Client: The target is a cyclic nucleotide-binding domain-containing protein from Alphaproteobacteria: MTLDDEIENLKRIPLFSAFEPAALQLLAFSLETRLLRANEVLFRCGEESDGGFVLILGSVGLLTNGEKNVSHVVRPWALIGEMALVAPSRRPVTARAVEPSTVLKITRSFFHQLLEQHPGTAAQVHEFFRKRLMNFARHAASGLAGA

The starting antibody Fv is: VH: EVQLQQSGPELVQPGASVKISCKTSGYFFYSLYIHWVKQSHGKSLEWIGGIATLYDETSYKQSFKDKATLTVDKSSSTAYMELNSLTSEDSAVYYCATDGYLYWGQGTLVTVSA VL: DILLTQSPAILSVSPGERVSFSCRASQSVDFALHWFQQRINGSPRLLIEYINLSVSGIPSRFSGSGSGTDFTLTINSVESEDIADYYCQQTYDDVSTFGSGTKLEIK

Predicted structure:
Amino acid sequence: MTLDDEIENLKRIPLFSAFEPAALQLLAFSLETRLLRANEVLFRCGEESDGGFVLILGSVGLLTNGEKNVSHVVRPWALIGEMALVAPSRRPVTARAVEPSTVLKITRSFFHQLLEQHPGTAAQVHEFFRKRLMNFARHAASGLAGA
Amino acid sequence: EVQLQQSGPELVQPGASVKISCKTSGYFFYSLYIHWVKQSHGKSLEWIGGIATLYDETSYKQSFKDKATLTVDKSSSTAYMELNSLTSEDSAVYYCATDGYLYWGQGTLVTVSA
Amino acid sequence: DILLTQSPAILSVSPGERVSFSCRASQSVDFALHWFQQRINGSPRLLIEYINLSVSGIPSRFSGSGSGTDFTLTINSVESEDIADYYCQQTYDDVSTFGSGTKLEIK
């Protein structure tokens, strides 16, 4: 997979779709690949987070605390644990590869450094998360936790 | 939407080889894992193997390691399965499917003549 | 290899009835158990993945349950279009396997 292929597919992810070209190129160049075997845990519910991941091959199941079964399956090209990119938090779910998988790791420290160097991109990222928070609050006010 | 288009039916003699194609569209080929599945007439489905298109990494059921060879052509977004040394026991419909088995090809009938 | 045993081999029901398909694994497959429909001359179609997760485009009358080694697919009100063979599959092991299948007939 070429860097241009990686950039093109990263653009399909909503968070990255508004990135300035230079910021997206730096992101794509700096991502660290991690291979996961089937059934390997990417992170556990309650663990402290240091960043997020992009799934590029395979599938990752998400399990809520106390559940034995998968509640959601993430497929490529998608973010896993993206809230950890912008704020320290404990993992709200366990993420476990349900088949052999490949993820790209994005540390929070790298992500903040990237945004400091690219103020236009930082504005877009802040707007993205603001919209998500507003949408969550709206659904919670309707009596159901957002899906 | 992901679509898988397989090559057409094959009528072959014992001892020959056949190469089945599975052309993909509607998704980034490098992020696909392509599974191959055999279904003999009136029988269940049997997993043959799979290929991670990103790394050209293959995995086979032991009974198929000397029978099947899985390859990909990234430029045409096409996966292939070659079956060698055909016998009547190899007569079946062969399917390709994506990771998670969400999308399947239409199947390729291979008939090994008596 | 993990053996999946489906029972019965044939289910014969009337339209509107509830029907259940059984799948038993020779060892635990955790949550990696899936259900497929195959109509005559058709390709398999994924109905339910990971025991009970809905698949886009599949009617809500299909549901799954179970754990460990015993799993069930249920159609809560059978329709004539549901005439097909039904298979379970495990993907827990490196070598995936399918059950022997259950044929659904409408009286």
């Amino acid at each position: 997979m070429t860097l241009d292929d990686e950039i093109e597919n990263l653009k399909r992810i909503p968070l990255f779709s508004a990135f300035e070209p230079a910021a997206l190129q730096l992101l794509a160049f700096s991502l660290e690949t991690r291979l996961l075997r089937a059934n390997e845990v990417l992170f556990r519910c309650g663990e402290e987070s240091d960043g997020g991941f992009v799934l590029i091959l395979g599938s990752v199941g998400l399990l809520t605390n106390g559940e034995k079964n998968v509640s959601h399956v993430v497929r490529p090209w998608a973010l896993i644990g993206e809230m950890a990119l912008v704020a320290p938090s404990r993992r709200p779910v366990t993420a476990r590869a349900v088949e052999p998988s490949t993820v790209l790791k994005i540390t929070r420290s790298f992500f903040h450094q990237l945004l400091e160097q690219h103020p236009g991109t930082a504005a877009q990222v802040h707007e993205f998360f603001r919209k998500r928070l507003m949408n969550f609050a709206r659904h919670a006010a309707s009596g159901l936790a957002g899906a | 939407e992901v679509q898988l288009q397989q090559s057409g039916p094959e009528l072959v003699q014992p001892g020959a080889s056949v190469k089945i194609s599975c052309k993909t569209s509607g998704y980034f080929f490098y992020s696909l894992y392509i599974h191959w599945v055999k279904q003999s007439h009136g029988k269940s489905l049997e997993w043959i193997g799979g290929i991670a298109t990103l790394y050209d990494e293959t995995s086979y059921k032991q009974s198929f390691k000397d029978k099947a060879t899985l390859t990909v052509d990234k430029s045409s977004s096409t996966a292939y399965m070659e079956l060698n040394s055909l016998t009547s026991e190899d007569s079946a419909v062969y399917y390709c499917a994506t990771d998670g088995y969400l999308y399947w090809g239409q199947g390729t009938l291979v008939t090994v003549s008596a | 290899d993990i053996l999946l045993t489906q029972s019965p081999a044939i289910l014969s029901v009337s339209p509107g009835e509830r029907v259940s398909f059984s799948c038993r694994a020779s060892q635990s497959v955790d949550f990696a158990l899936h259900w497929f429909q195959q109509r005559i001359n058709g390709s398999p179609r994924l109905l339910i993945e990971y025991i009970n997760l809905s698949v886009s485009g599949i009617p809500s009358r299909f549901s799954g349950s179970g754990s460990g080694t015993d799993f069930t697919l249920t159609i809560n009100s059978v329709e004539s279009e549901d005439i097909a063979d039904y298979y379970c599959q495990q993907t827990y092991d490196d070598v995936s396997t399918f059950g022997s299948g259950t044929k659904l007939e409408i009286k």

Numbering runs sequentially along each chain. How does the design sit?

Consultant: Structures and outcomes here all come from computational prediction, not measurement. Heavy-chain CDR-H1 lies against target M1, D5, N9, I56, P76 and W77, while CDR-H2 covers target L35 and L57. The light chain rests on target V70, V73 and V98, with salt bridges to target R75 and R96.

Client: Light-chain Y92 in CDR-L3 packs against target N39. What is the predicted consequence of Y92→D?

Consultant: Reduced binding, so the starting design remains the incumbent. Aspartate only grazes N39, probably because it lacks the ring's reach.

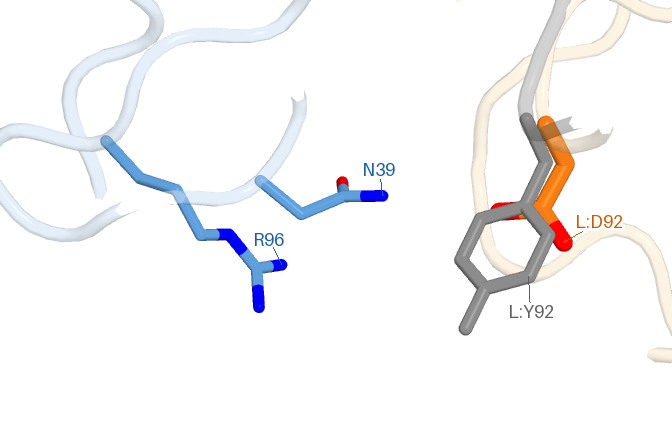
Light-chain Y92→D with target N39 and R96, showing the old side chain in gray, the new in orange and target residues in blue. Only one of the repeated predictions is pictured each time, with dashes for its possible hydrogen bonds; the text counts only contacts that most of the models share.

Client: Heavy-chain Y27 in CDR-H1 lies on target P76 and hydrogen-bonds to its backbone, while G100 in CDR-H3 brushes target R75 and E99. Would Y27→L with G100→F be a step backward?

Consultant: Yes, predicted binding worsens greatly. No reliable pose emerges, so there are no new contacts to interpret, and neither substitution can be blamed individually.

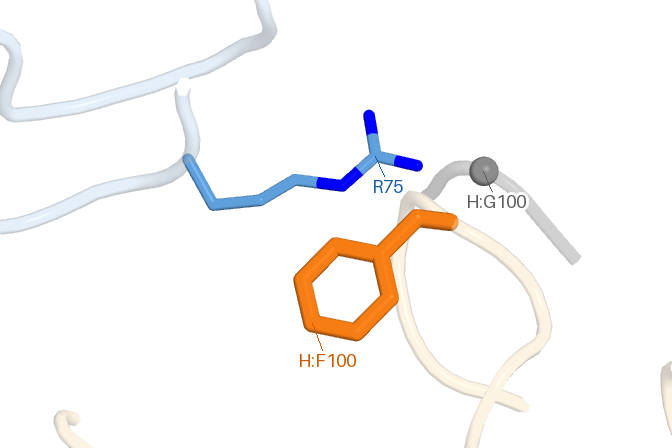
Heavy-chain G100→F with target R75.

Client: Light-chain Y50 in CDR-L2 rests on target V73 and V98. Does Y50→H enhance binding?

Consultant: No, it is predicted to be sharply diminished. The complex cannot be modelled with confidence. A smaller, more polar ring may cover these valines poorly.

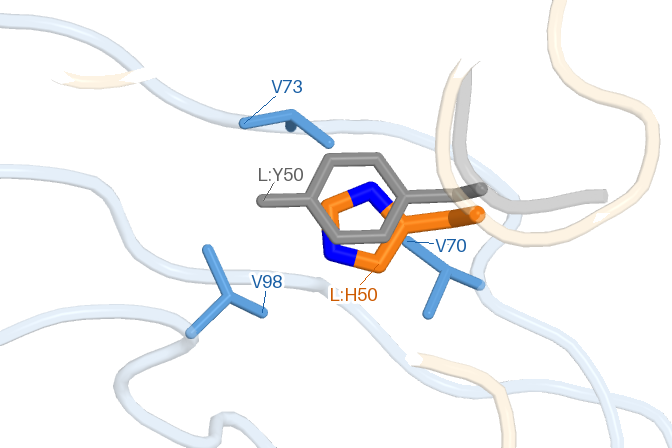
Light-chain Y50→H with target V70, V73 and V98.

Client: Heavy-chain D99 in CDR-H3 sits close to target E99. Does D99→L weaken or strengthen the grip?

Consultant: It strengthens the predicted grip greatly, and this variant becomes the incumbent. Leucine packs against target P76, and its backbone hydrogen-bonds to target R75. Heavy-chain S31 gains a backbone bond to target G58, and heavy-chain Y33 meets target L57 and P100. The likely benefit is twofold: repulsion between neighbouring acids disappears, and a nonpolar side chain covers the proline.

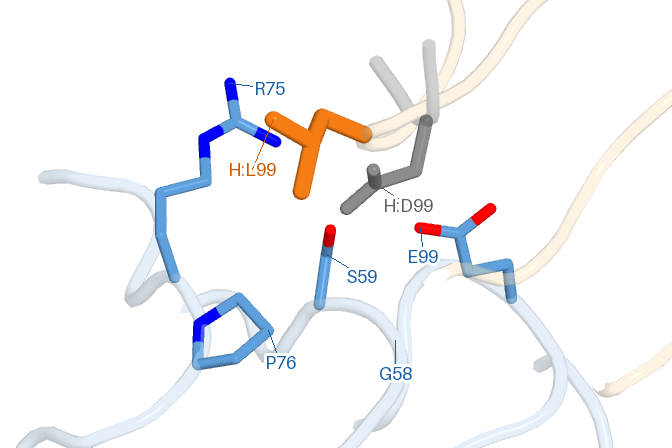
Heavy-chain D99→L with target G58, S59, R75, P76 and E99.

Client: Heavy-chain H35 in CDR-H1 hydrogen-bonds to target E99. Does H35→R outperform the incumbent?

Consultant: Yes, it is predicted to, and it is carried forward. Arginine forms a salt bridge with E99, and heavy-chain L54 and Y55 settle onto target L57, though the bond to target G58 goes. Charge pairing may help, but so may replacing an awkwardly fitting ring.

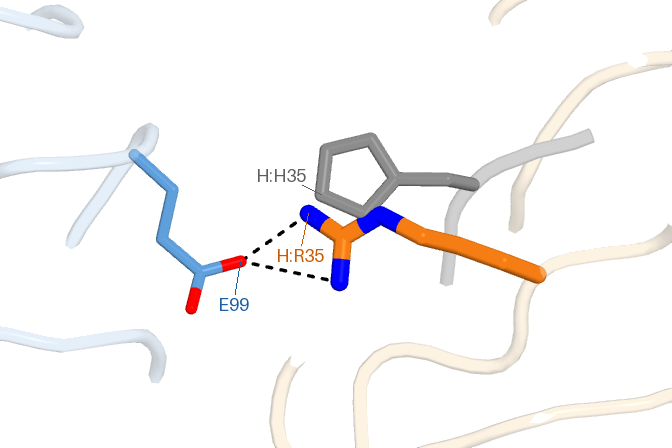
Heavy-chain H35→R with target E99.

Client: Heavy-chain Y27 still has its packing and hydrogen bond at target P76. Does Y27→Q reduce affinity?

Consultant: No, predicted affinity stays about as it is, and the incumbent stands. Glutamine makes little contact with P76, while heavy-chain A52 picks up target L57 and heavy-chain L102 picks up target R75. The tyrosine seems dispensable here.

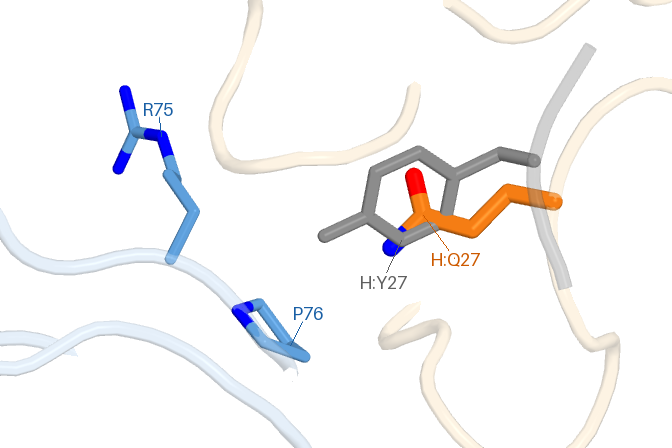
Heavy-chain Y27→Q with target R75 and P76.

Client: Heavy-chain R35 pairs with target E99. Summarise the binding consequence of R35→N.

Consultant: Essentially unaltered binding is predicted, so arginine stays. Asparagine hardly reaches E99, but the heavy-chain G100 backbone bonds to it, and heavy-chain S31 regains target G58. These bonds may compensate. The salt bridge appears optional, so charge alone is unlikely to explain arginine's advantage over histidine.

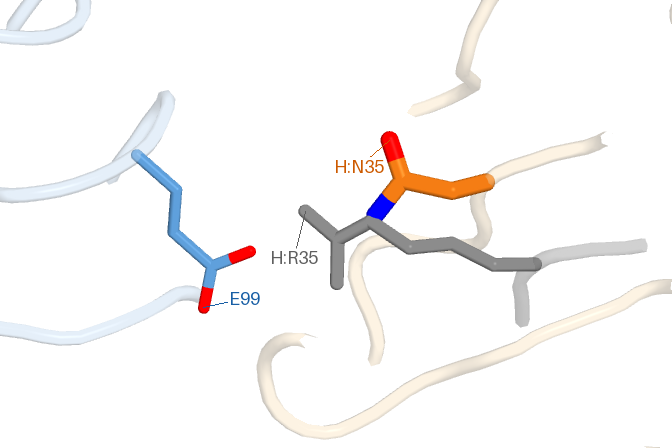
Heavy-chain R35→N with target E99.

Client: Heavy-chain S31 in CDR-H1 hydrogen-bonds to target W77 and the I56 backbone, and lies against target P76. Would S31→G be a setback, combined with R35→H at the bridge to target E99?

Consultant: Yes, a large predicted one. Glycine makes only a backbone bond to target G58, histidine hydrogen-bonds to E99, and heavy-chain F28 loses target D5. Losing the serine hydroxyl plausibly hurts, but restoring histidine also undoes an earlier gain, so the blame cannot be divided.

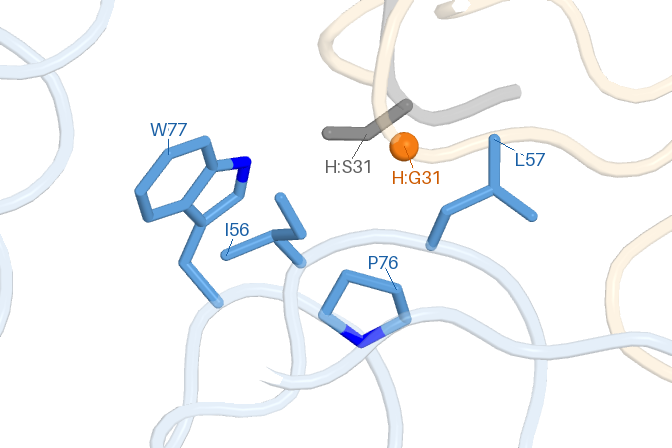
Heavy-chain S31→G with target I56, L57, P76 and W77.

Client: Light-chain Y50 now covers target V70, V73 and V98. Is binding enhanced by Y50→R?

Consultant: No, the prediction is much weaker binding. Arginine keeps V70 and V98 but loses V73, and heavy-chain Y27 loses its bond to target P76. Together with the histidine result, this suggests that the valine patch prefers a broad, uncharged aromatic face.

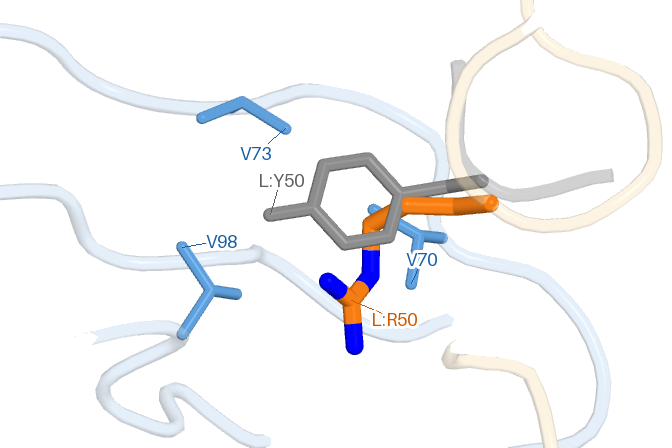
Light-chain Y50→R with target V70, V73 and V98.

Client: Light-chain N52 in CDR-L2 just brushes target N69. Does N52→G loosen or tighten the grip?

Consultant: Neither, the modelled grip is essentially unchanged, and asparagine stays. Glycine has no lasting target contact, and there was probably little to lose.

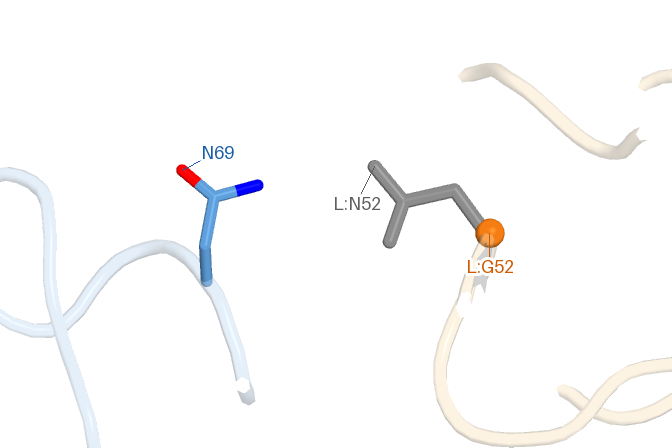
Light-chain N52→G with target N69.

Client: Heavy-chain Y30 in CDR-H1 packs against target M1, and light-chain Y92 now only skims target N39. Does heavy-chain Y30→N with light-chain Y92→H beat the incumbent?

Consultant: No, they are predicted to perform alike, so neither substitution is kept. Asparagine lightly touches target M1 and D5, histidine makes no stable contact, and heavy-chain Y33 gains contacts with target E99 and P100. Neither tyrosine looks essential, although opposing effects could cancel.

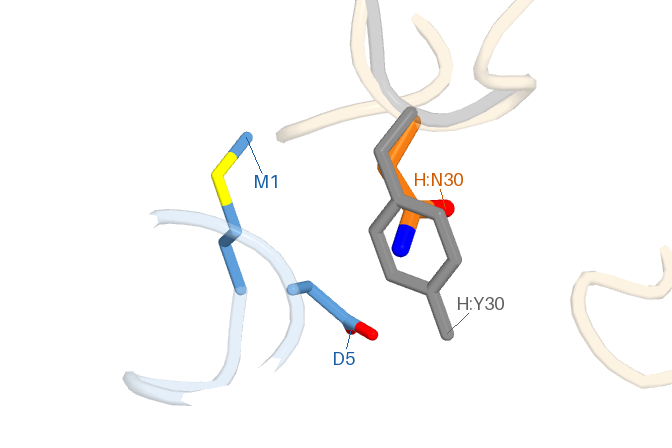
Heavy-chain Y30→N with target M1 and D5.

Client: Back at light-chain N52, on the fringe of target N69, does N52→H lower affinity?

Consultant: No, computed affinity is about the same, and the incumbent holds. Histidine merely grazes target N69 and V70. With glycine also tolerated, this position looks peripheral.

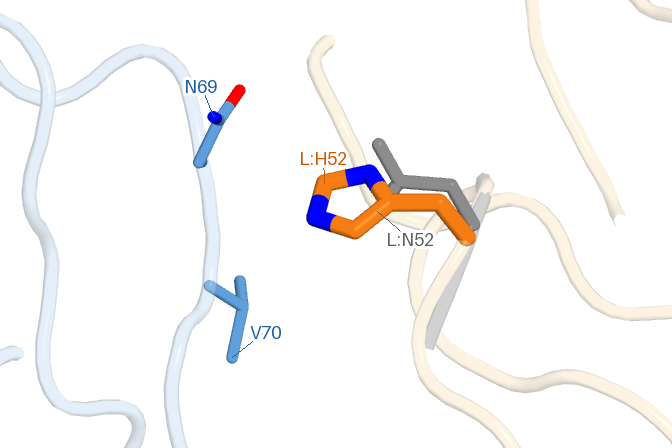
Light-chain N52→H with target N69 and V70.

Client: Heavy-chain G100 has only faint contact with target R75 and E99. What does G100→L do to binding?

Consultant: Predicted binding is essentially unaltered, so glycine remains. Leucine packs against target S59 and E99, but covering such polar residues with a hydrocarbon may earn little.

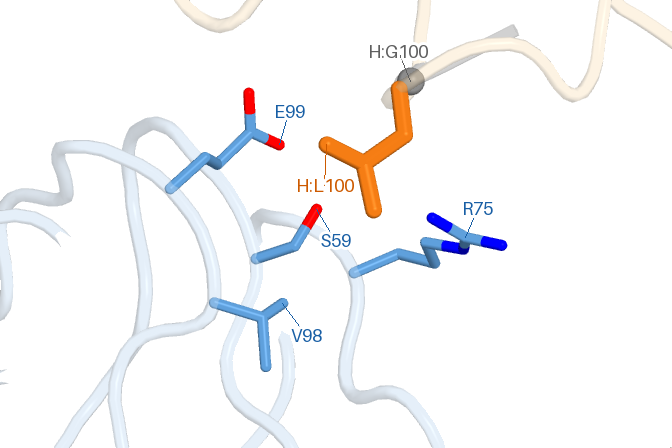
Heavy-chain G100→L with target S59, R75, V98 and E99.

Client: Take heavy-chain Y30 on target M1 again, and light-chain Y92 at the edge of target N39. Would heavy-chain Y30→L with light-chain Y92→D be a step backward?

Consultant: No, a predicted step forward, and both join the incumbent. Leucine keeps the M1 packing, while aspartate scarcely meets N39. Heavy-chain Y33 and R35 pack against target E99, and heavy-chain A52 takes over target L57 from L54 and Y55. Aspartate alone was unfavorable earlier, which points toward leucine, but this pair does not separate them.

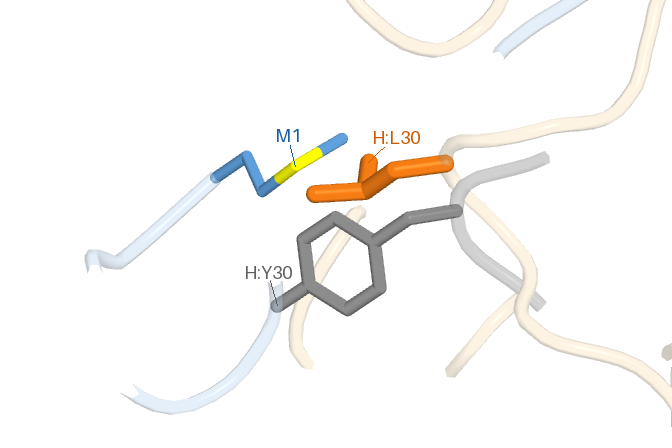
Heavy-chain Y30→L with target M1.

Client: Heavy-chain L30 now lies on target M1. Does reverting it alone, L30→Y, enhance binding?

Consultant: No, predicted binding is diminished, which isolates a benefit from leucine, and it stays. Tyrosine still contacts M1, but heavy-chain L54 no longer does. A compact nonpolar side chain probably lets both residues gather around the methionine.

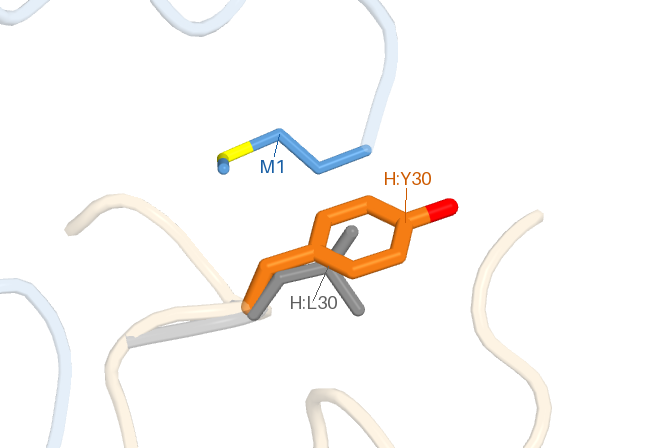
Heavy-chain L30→Y with target M1.

Client: Heavy-chain S31 hydrogen-bonds to target W77 and the backbones of I56 and G58, and rests against target P76. Does S31→T weaken or strengthen the grip?

Consultant: It weakens the predicted grip severely. Threonine packs against I56, P76 and W77, but the hydrogen bonds vanish. Its extra methyl probably keeps the hydroxyl from seating in a tight site. This also fits the poor showing of the variant with glycine, which has no hydroxyl.

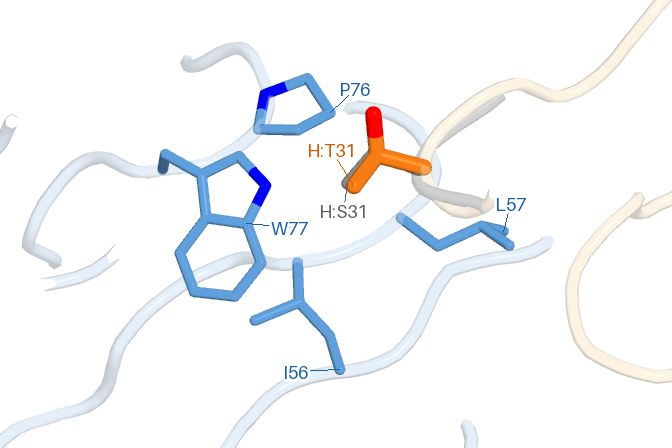
Heavy-chain S31→T with target I56, L57, P76 and W77.

Client: Light-chain F31 in CDR-L1 packs against target L63 and V70, and light-chain E49 in the framework forms a salt bridge with target R75. Does F31→L with E49→D outperform the incumbent?

Consultant: No, they come out alike in the prediction, and neither is kept. Leucine retains L63 and V70 and adds target K68 and N69. The shorter aspartate loses the bridge, only brushing target V73 and R75, and light-chain L53 leaves V70. Gains may offset losses.

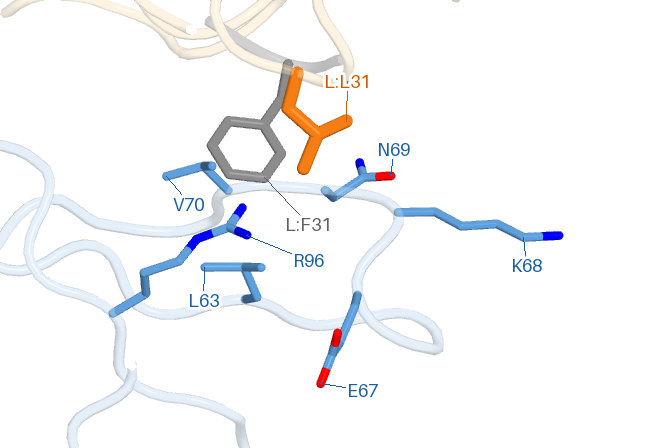
Light-chain F31→L with target L63, E67, K68, N69, V70 and R96.

Client: Which design is best overall?

Consultant: The one with heavy-chain Y30→L, H35→R and D99→L, plus light-chain Y92→D. It has a confidently modelled interface and far better predicted binding than the start.

Its sequence is: VH: EVQLQQSGPELVQPGASVKISCKTSGYFFLSLYIRWVKQSHGKSLEWIGGIATLYDETSYKQSFKDKATLTVDKSSSTAYMELNSLTSEDSAVYYCATLGYLYWGQGTLVTVSA VL: DILLTQSPAILSVSPGERVSFSCRASQSVDFALHWFQQRINGSPRLLIEYINLSVSGIPSRFSGSGSGTDFTLTINSVESEDIADYYCQQTDDDVSTFGSGTKLEIK

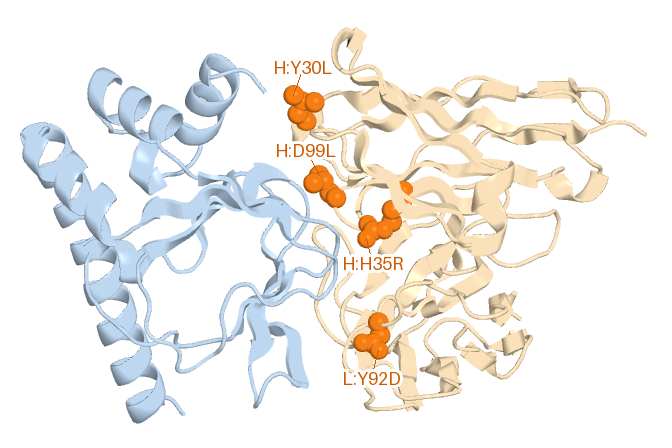
The whole final complex, with the target in pale blue, the binder in pale orange and side chains that differ from the start as orange spheres.

Client: What does this target want from a binder?

Consultant: The predictions favor a small hydrogen-bonding serine at heavy-chain 31, against target I56, G58 and W77, and an aromatic tyrosine at light-chain 50, over target V70, V73 and V98. They favor leucine at heavy-chain 99 against target P76, and leucine over tyrosine at heavy-chain 30 beside target M1. At heavy-chain 35, facing target E99, arginine and asparagine serve about equally. Heavy-chain F28, Y33 and Y55 also provide packing, though no variant tests them.

Light-chain 52 is permissive, and heavy-chain Y27→Q and G100→L are each tolerated, although Y27→L with G100→F fares badly on the starting design. Light-chain D92 has no demonstrated benefit of its own. The predictions argue against an acid at heavy-chain 99 near target E99, histidine at heavy-chain 35, histidine or arginine on the valine patch, and even one added methyl at heavy-chain 31.